# Swapping side chains on a minibinder for a putative multidrug exporter

The surface this binder covers is a run of largely hydrophobic β-strands, bordered by loops and short stretches of helix. It belongs to a putative multidrug export ATP-binding/permease protein, and the sequence shown may be just one domain of it.

Target: MGLYPLSAGRYTIDSTNYYDLSAESISHHIAIVLQDSEMFNMTLRENITLLRSVSEELLLKAVKVAQLEDVVTKLPDGLETLIGEKGYHLSGGERQRVGIARAICKNPEIIIFDEATSSLDSRTEGKIQSALEKELSKKTLIFIAHRVSTLKNVDIIYVFKGGRIVESGTFKSLGADSQSYFSHLYKLQAEHGGVSSTKK

Starting binder, 79 residues: SKAVLGAVDIRLPKDKPEIILVNGKPRPIGPEYSADQAPNSSELTYENDLGDYLARISVKDNVIRIEIIDKAALEKEKQ

Folding the sequences together gives this model.
């Protein structure tokens, strides 16, 4: 428990989780995608690039991986559409996908997804997860989430309860243990996520 | 270690369950890193090779610490 201060300077980010960065320079290597991403009064392109110099190739990759192609197609000026208070208002799920694209355009070595797909349906979340694993395979990707439906191919899972690790392993090893808390969560989520079209 | 360029600490809330997933090319650390280690260990260490850097991920209680380590500096310390 506690903070791990290193060299000079510390930067703190408060959300559902508390983030403490030891130096401003470390932010070049790490992107944090929060559950809700702030949209600025700029174009969609500028909201994704945050005015950084980003190659068109990296920008289009970010749009594809974040599953923003449908959003770009529906907007009247595509990437050049004005977003924000005086422009188009994106849905929560669309804002989450912009946050993901934003992190990709930063091109860090480490991306932390802090409930960054919580507003997406499971199919879209699955497509993003697959694209991240395929296109960002050399990066460290850390997902903080409650939903387990798209977690089958991650290298390691840590399960926290009461503020501590209670289990760790792969999807297969944790799922195969019928006594695991992970299996309990998976069953609970599968039961509540079943087909609701059944008339009873 | 002076090879550590910096760290980010992620403090998770104690009042709700969380699932933390790491996807990368892991390099386990520990003298007996085996498939049979107890899954409820409160301290784990995991390294990911990022080219010029290593990311060392350690977990203790409700805190995940990610250290960015300069590989060249680390090699110098081994000498």
């Amino acid at each position: 428990m506690g903070l791990y201060p290193l060299s000079a300077g510390r930067y703190t980010i408060d959300s559902t989780n508390y983030y403490d960065l030891s130096a401003e320079s470390i932010s070049h290597h790490i992107a944090i995608v929060l559950q809700d991403s702030e949209m600025f009064n700029m174009t969609l392109r500028e909201n994704i690039t945050l005015l950084r110099s980003v190659s068109e190739e990296l920008l289009l990759k970010a749009v594809k991986v974040a599953q923003l192609e449908d959003v770009v197609t529906k907007l009247p000026d595509g990437l050049e559409t004005l977003i924000g208070e005086k422009g188009y208002h994106l849905s929560g799920g669309e804002r989450q996908r912009v946050g993901i694209a934003r992190a990709i355009c930063k091109n860090p070595e480490i991306i932390i997804f802090d409930e960054a797909t919580s507003s997406l349906d499971s199919r879209t979340e699955g497509k993003i997860q697959s694209a991240l694993e395929k296109e960002l395979s050399k990066k460290t990707l850390i997902f903080i989430a409650h939903r387990v439906s798209t977690l089958k191919n991650v290298d390691i899972i840590y399960v926290f309860k009461g503020g501590r690790i209670v289990e760790s392993g792969t999807f297969k090893s944790l799922g195969a243990d019928s006594q695991s808390y992970f299996s309990h969560l998976y069953k609970l989520q599968a039961e509540h996520g079943g087909v609701s079209s059944t008339k009873k | 270690s002076k090879a550590v360029l910096g760290a980010v600490d992620i403090r998770l809330p104690k009042d709700k369950p969380e699932i933390i997933l790491v996807n990368g090319k892991p390099r386990p650390i520990g003298p007996e890193y085996s498939a049979d280690q107890a899954p409820n260990s409160s301290e784990l260490t995991y390294e990911n090779d990022l080219g010029d850097y290593l990311a060392r991920i350690s977990v203790k209680d409700n805190v995940i610490r990610i250290e960015i380590i300069d590989k060249a500096a680390l090699e110098k310390e081994k000498q």

All structures and binding effects described here come from a predictive model, not from experiments.

At the start, the binder's second strand (Glu18 to Asn23) forms backbone hydrogen bonds with two target strands, Leu141 to Ala145 and Asp155 to Phe160. Every swap is made in the binder, and each mutant is compared with the parent, the best design so far.

## Ile68→Leu

Q: What does Ile68→Leu do in the binder's fifth strand?

A: Predicted binding is about the same, so the parent stays. Ile68 rests against the target's Ile26 and Ile110, while leucine keeps Ile26 and trades Ile110 for His29. Hydrophobic side chains of this size seem interchangeable here.

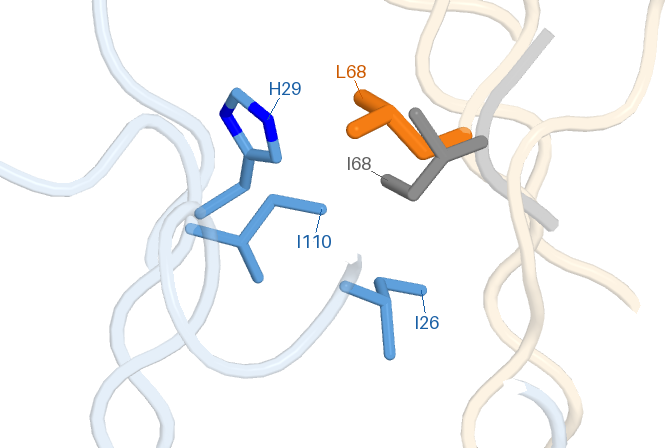
Ile68→Leu with target Ile26, His29 and Ile110, showing the old side chain in gray, the new one in orange and target residues in blue. Each close-up shows one of several predicted models, with close polar atoms joined by dashes; only those that persist from model to model count as bonds in the text.

## Gly6→Leu + Asn40→Pro

Q: How does the binder fare with Gly6→Leu in its first strand and Asn40→Pro in a loop?

A: This mutant comes out behind in the prediction and is dropped. Gly6 grazes the target's Ser22 and Ile26, and leucine makes only faint contacts too, with Ile13, Asp14, Ile26 and Ser27. The pose shifts, and binder Ala7 loses its hydrogen bonds to target Ser22. Leucine's bulk may displace the strand, but proline could also contribute, although position 40 has no lasting target contact in either form.

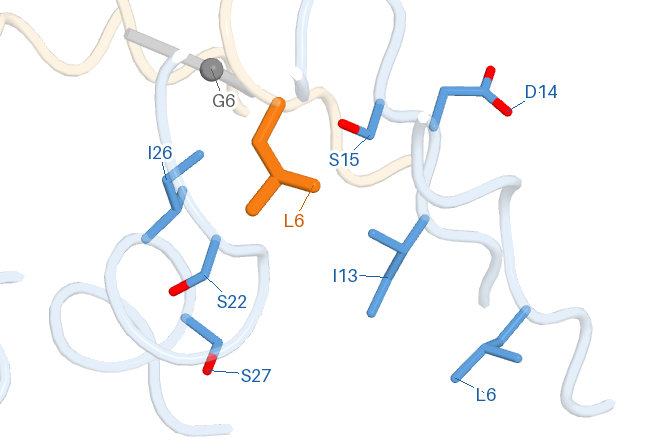
Gly6→Leu with target residues including Ile13, Asp14, Ser22, Ile26 and Ser27.

## Leu21→Ala + Val22→Ala

Q: What follows from Leu21→Ala + Val22→Ala in the second strand?

A: The modelled interaction gets weaker, and the parent is kept. Both alanines preserve the backbone hydrogen bonds. However, position 21 no longer reaches the target's Ile157, and position 22 gives up its side-chain contacts with Ile156 and Tyr158. Strand pairing probably needs hydrophobic bulk to support it, though the two swaps cannot be weighed separately.

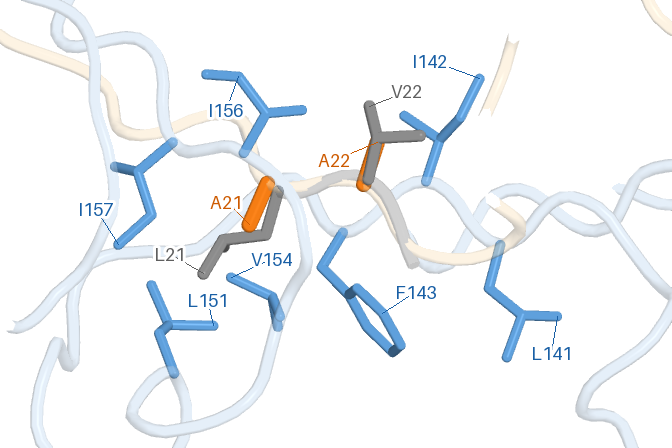
Leu21→Ala + Val22→Ala with target residues including Phe143, Leu151, Val154, Ile156 and Ile157.

## Val63→Tyr

Q: Does Val63→Tyr, in the fifth strand, make a difference?

A: The mutant scores level with the parent in the prediction and is not adopted. Valine has no consistent target contact, and tyrosine only brushes the target's Ile165. The ring apparently finds little to bury itself against.

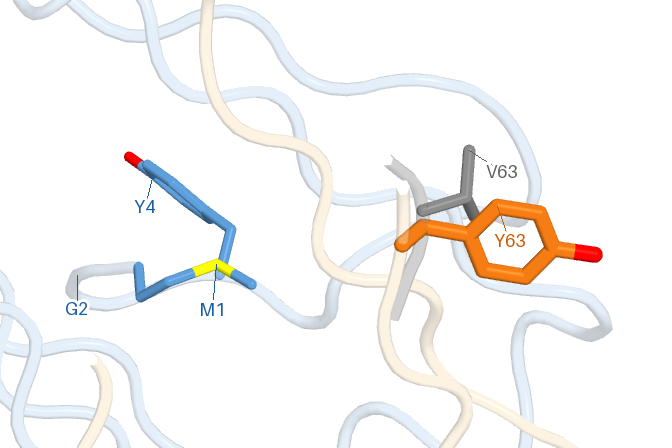
Val63→Tyr with target Met1, Gly2 and Tyr4.

## Asn23→Lys + Thr45→Ile

Q: What happens with Asn23→Lys in the second strand and Thr45→Ile in the third?

A: Predicted binding is stronger, and this mutant becomes the parent. Lys23 keeps asparagine's backbone bond to the target's Leu141, lies along Leu141 and Glu133, and hydrogen-bonds to the backbone of Asn153. Thr45 has no stable contact, whereas Ile45 leans on target Tyr158 and bonds to it through the backbone.

The binder's first strand also rearranges: Ala7 leaves target Ser22, Leu5 meets His29, and Val8 reaches Ile32. Both new side chains offer more nonpolar surface, which plausibly helps, but neither can take sole credit.

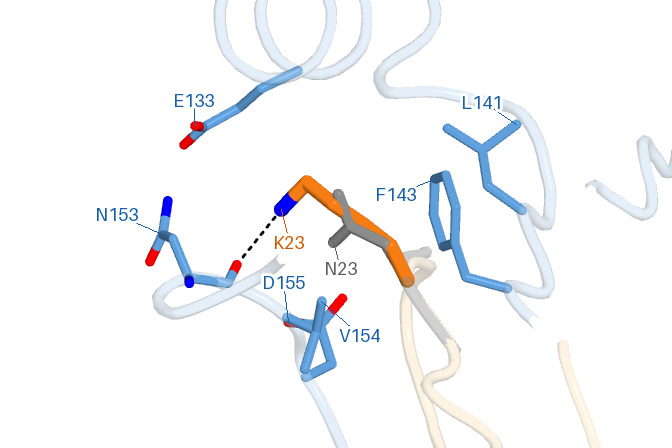
Asn23→Lys with target Glu133, Leu141, Phe143, Asn153, Val154 and Asp155.

## Ile45→Phe

Q: How does an aromatic ring compare, in Ile45→Phe?

A: It is predicted to bind worse, so Ile45 stays. Phenylalanine loses both the side-chain contact and the backbone bond with the target's Tyr158, and forms nothing lasting in their place. The broad, rigid ring may not fit where isoleucine does.

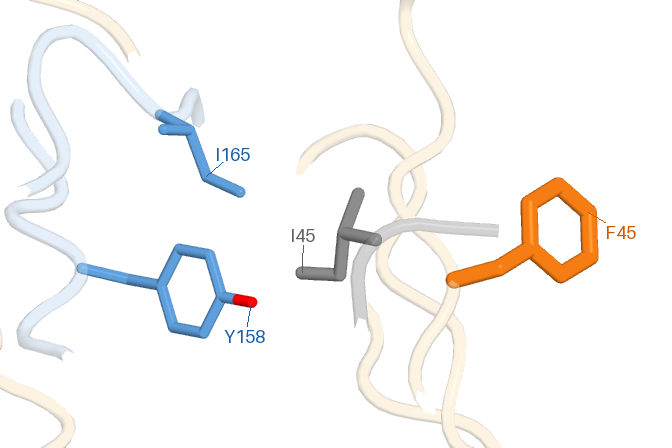
Ile45→Phe with target Tyr158 and Ile165.

## Ile45→Val

Q: And how does a smaller side chain compare, in Ile45→Val?

A: Valine scores below the parent in the prediction and is set aside. It too loses hold of the target's Tyr158, despite being just one carbon shorter than isoleucine. Since larger and smaller hydrophobic residues both lose this contact, the position seems to select for length and shape.

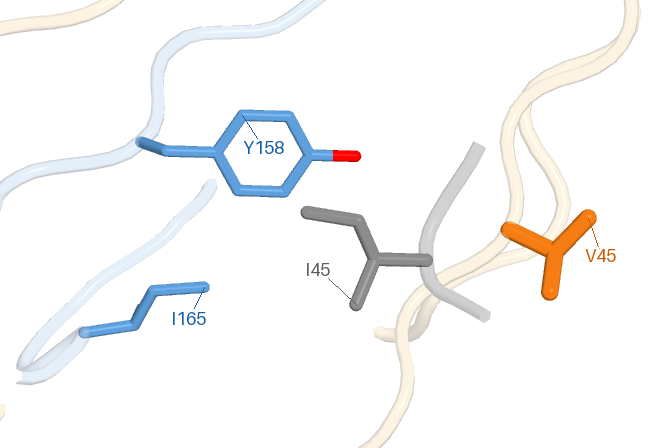
Ile45→Val with target Tyr158 and Ile165.

## Ile10→Leu + Asn48→Gln

Q: What comes of Ile10→Leu in the first strand with Asn48→Gln in the third?

A: Predicted binding is weaker, and neither swap is kept. Leu10 touches the same target residues as isoleucine (Tyr19, Ile112 and Ile144), and Gln48 retains the hydrogen bond to Thr140, so these contacts do not explain the result. Binder Leu5 slips off target His29 and binder Val8 off Ile112, but that also happens with Phe45 and Val45.

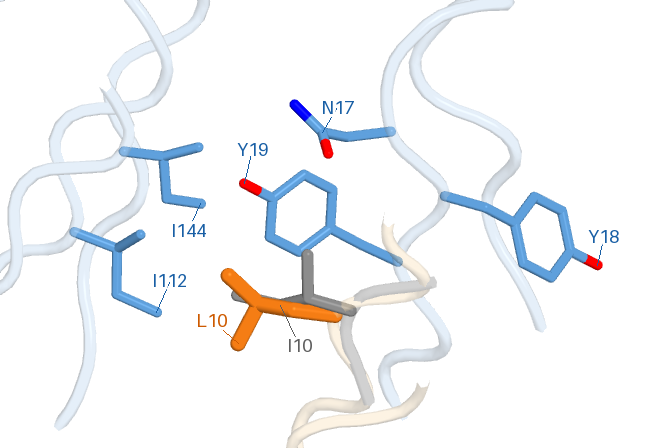
Ile10→Leu with target Asn17, Tyr18, Tyr19, Ile112 and Ile144.

## Ile68→Phe

Q: Back in the fifth strand, what does Ile68→Phe do?

A: The modelled interaction gets weaker, leaving the parent in place. Ile68 now sits among the target's His29, Ile30, Glu109 and Ile110. Phenylalanine keeps His29 and Ile30 and adds Ile26, but leaves Glu109 and Ile110. Leucine also left Ile110, in an earlier parent and without penalty, so the ring's size or shape is the likelier cause.

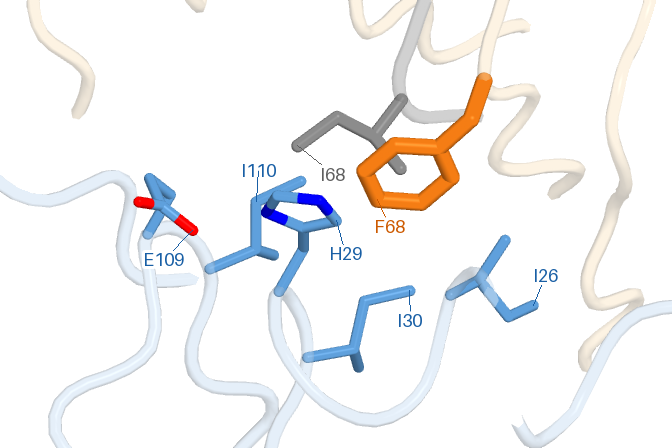
Ile68→Phe with target Ile26, His29, Ile30, Glu109 and Ile110.

## Pro28→Glu

Q: What is the effect of Pro28→Glu in a binder loop?

A: The mutant comes out ahead in the prediction and takes over as parent. Proline touches the target's Ile156, whereas glutamate has no persistent partner, and binder Val22 also loses target Ile142. The contacts do not account for the gain. A freer, more polar loop may suit the binder, but that is conjecture.

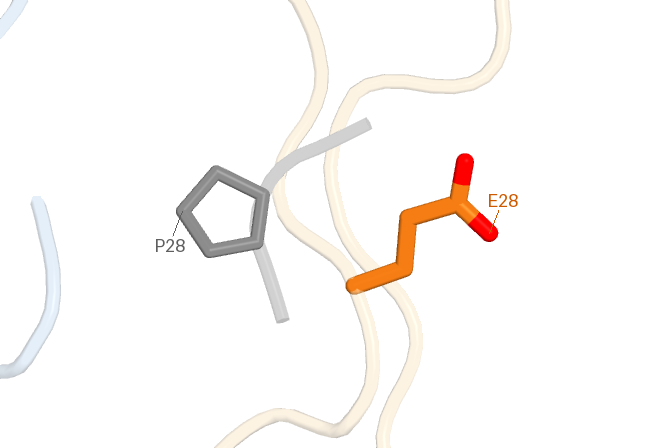
Pro28→Glu, with the old binder laid onto the new pose and no target residue close enough to be drawn.

## Ile20→Arg

Q: How does Ile20→Arg play out in the middle of the second strand?

A: It is predicted to bind far worse and is discarded. Ile20 nestles among the target's Ile144, Tyr158 and Phe160 and pairs with the backbone of Tyr158. Arginine manages only glancing contacts, and neighbouring binder Ile19 loses its backbone bond to target Ala145. A long, charged side chain in this hydrophobic site probably disrupts the strand pairing itself.

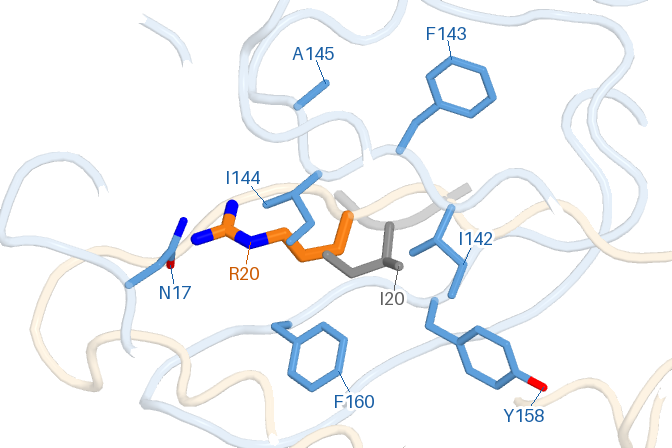
Ile20→Arg with target residues including Phe143, Ile144, Ala145, Tyr158 and Phe160.

## Ala7→Trp + Ile19→Tyr

Q: Where do Ala7→Trp in the first strand and Ile19→Tyr in the second leave the design?

A: They leave it behind the parent in the prediction, and both are dropped. Ala7 pairs with the target's Gly9 and Tyr11 and touches Arg10, while tryptophan moves over to Ser22. Tyr19 keeps isoleucine's contacts with target Ala145 and Val148 and adds His146, Val159, Phe182 and Leu185. A wider footprint thus guarantees nothing. The relocated first strand might be the cost, but either swap could be responsible.

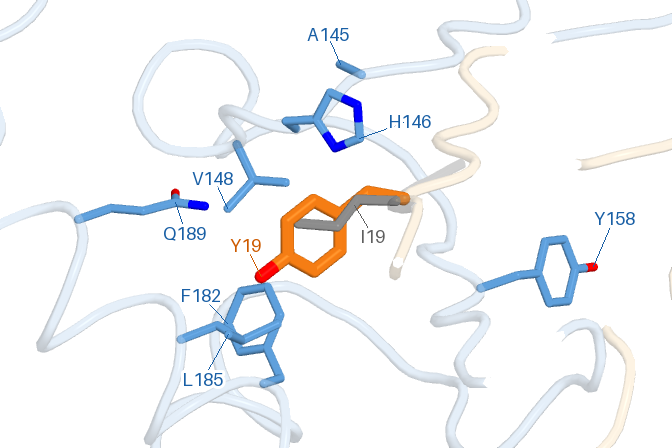
Ile19→Tyr with target residues including Ala145, His146, Val148, Phe182 and Leu185.

## Asp9→Gly + Tyr46→Met

Q: What about Asp9→Gly in the first strand together with Tyr46→Met in the third?

A: Predicted binding is much weaker, so the parent stands. Asp9 pairs with the backbone of the target's Tyr11 and Ile13 and rests on Thr12, whereas glycine pairs only with Thr12. Tyr46 hydrogen-bonds to target Asp155 and lies against it and Ile156, but methionine merely skims Ile156. Glycine tends to loosen strands, and methionine lacks tyrosine's ring and hydroxyl, so both may contribute.

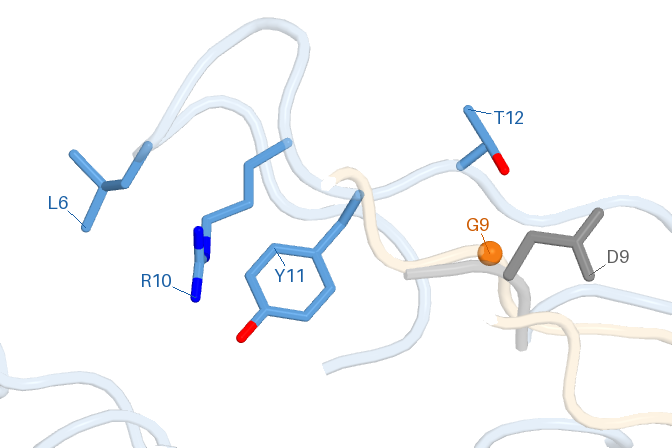
Asp9→Gly with target Leu6, Arg10, Tyr11 and Thr12.

## Gly6→Ala

Q: What does an added methyl group do, in Gly6→Ala?

A: The modelled interaction gets stronger, making this the new parent. Glycine hardly meets the target's Gly9 and Ile30, while alanine settles against Ile30. Elsewhere, binder Val22 regains target Ile142, and binder Lys23 forms a salt bridge with Asp155. Alanine may steady the strand while staying small enough to fit, which would agree with the earlier setback for the pair containing Leu6.

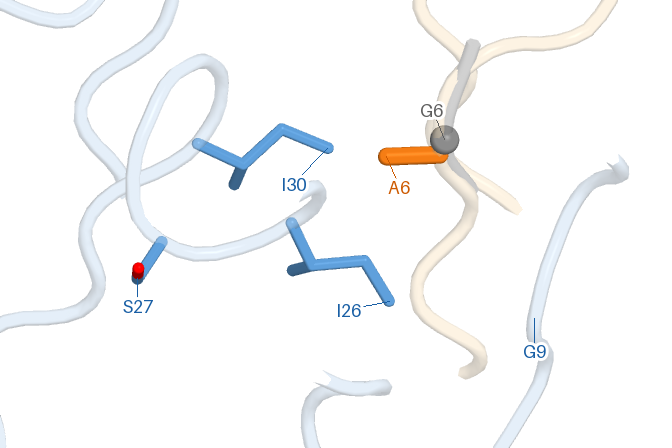
Gly6→Ala with target Gly9, Ile26, Ser27 and Ile30.

## Val4→Lys + Glu18→Thr

Q: How does the binder respond to Val4→Lys near its N-terminus and Glu18→Thr in the second strand?

A: Predicted binding is essentially unchanged, and the parent remains. Val4 lightly touches the target's Ser7 and Ala8, and lysine finds no regular partner. Thr18 removes a negative charge near target Glu115, keeps the backbone bond with Phe160 and hydrogen-bonds to His146. That looks favorable, but binder Ala6 loses target Ile30 and binder Ile20 loses Ile144, so gains and losses may cancel.

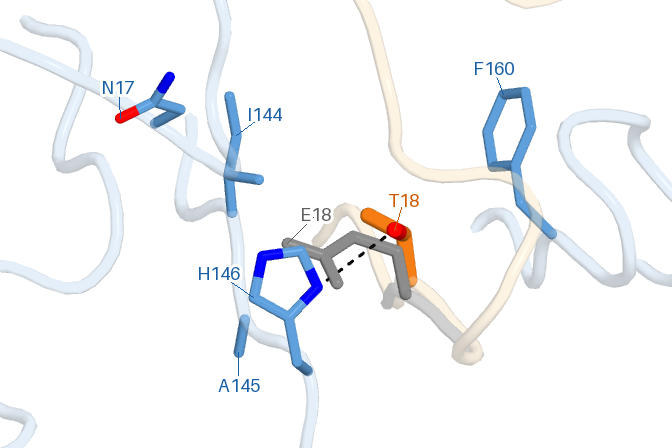
Glu18→Thr with target Asn17, Ile144, Ala145, His146 and Phe160.

## Lys23→Met

Q: What happens when Lys23→Met removes a charge from the second strand?

A: The two designs come out even in the prediction, so lysine stays. Methionine gives up the salt bridges to the target's Glu133 and Asp155 and the hydrogen bond to Asn153. It keeps the Leu141 backbone bond, still lies along Glu133 and Leu141, and adds Phe143 and Val154. Nonpolar contact apparently can stand in for charge here.

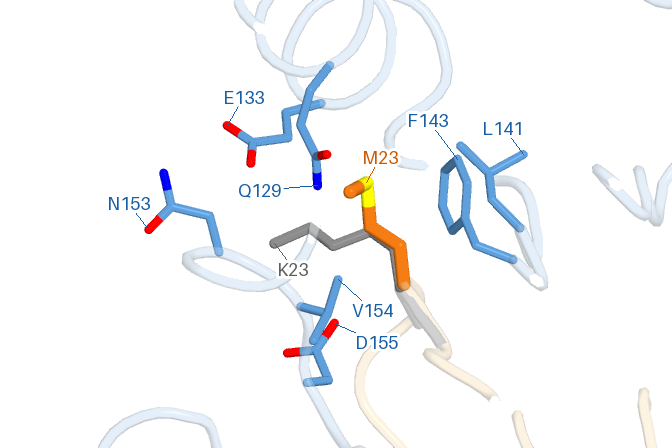
Lys23→Met with target residues including Glu133, Leu141, Phe143, Val154 and Asp155.

## The resulting design

The best design carries Gly6→Ala + Asn23→Lys + Pro28→Glu + Thr45→Ile. It is predicted to bind far better than the starting binder, and its interface is modelled with confidence.

Final binder: SKAVLAAVDIRLPKDKPEIILVKGKPREIGPEYSADQAPNSSELIYENDLGDYLARISVKDNVIRIEIIDKAALEKEKQ

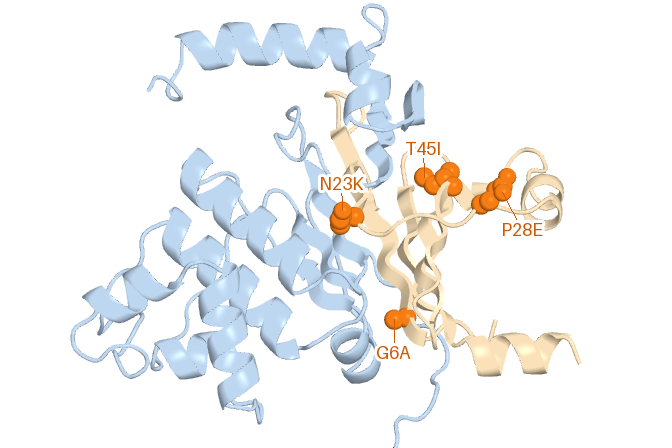
The whole final complex, with the target in pale blue, the binder in pale orange and side chains that differ from the start as orange spheres.

## What this target wants

The predictions favor a binder strand, positions 18 to 23, that pairs with the target's Leu141 to Ala145 and Asp155 to Phe160 segments. Its centre should be hydrophobic, with Ile20 against target Ile144, Tyr158 and Phe160, followed by full-sized Leu21 and Val22. Binder position 23 suits a long side chain, either lysine or methionine.

Around that core, they favor isoleucine at binder position 45 against target Tyr158, a small alanine at 6 against target Ile30, and isoleucine or leucine at 68. Glutamate is preferred to proline at 28, for reasons the contacts leave open. Binder Asp9 and Tyr46 are worth keeping, since replacing them together is very costly in the model.

The predictions argue most clearly against arginine at binder position 20. They also disfavor shrinking 21 and 22 together, valine or phenylalanine at 45, and phenylalanine at 68. None of the mutants that introduce an aromatic ring comes out ahead, so a close fit appears to matter more than extra bulk.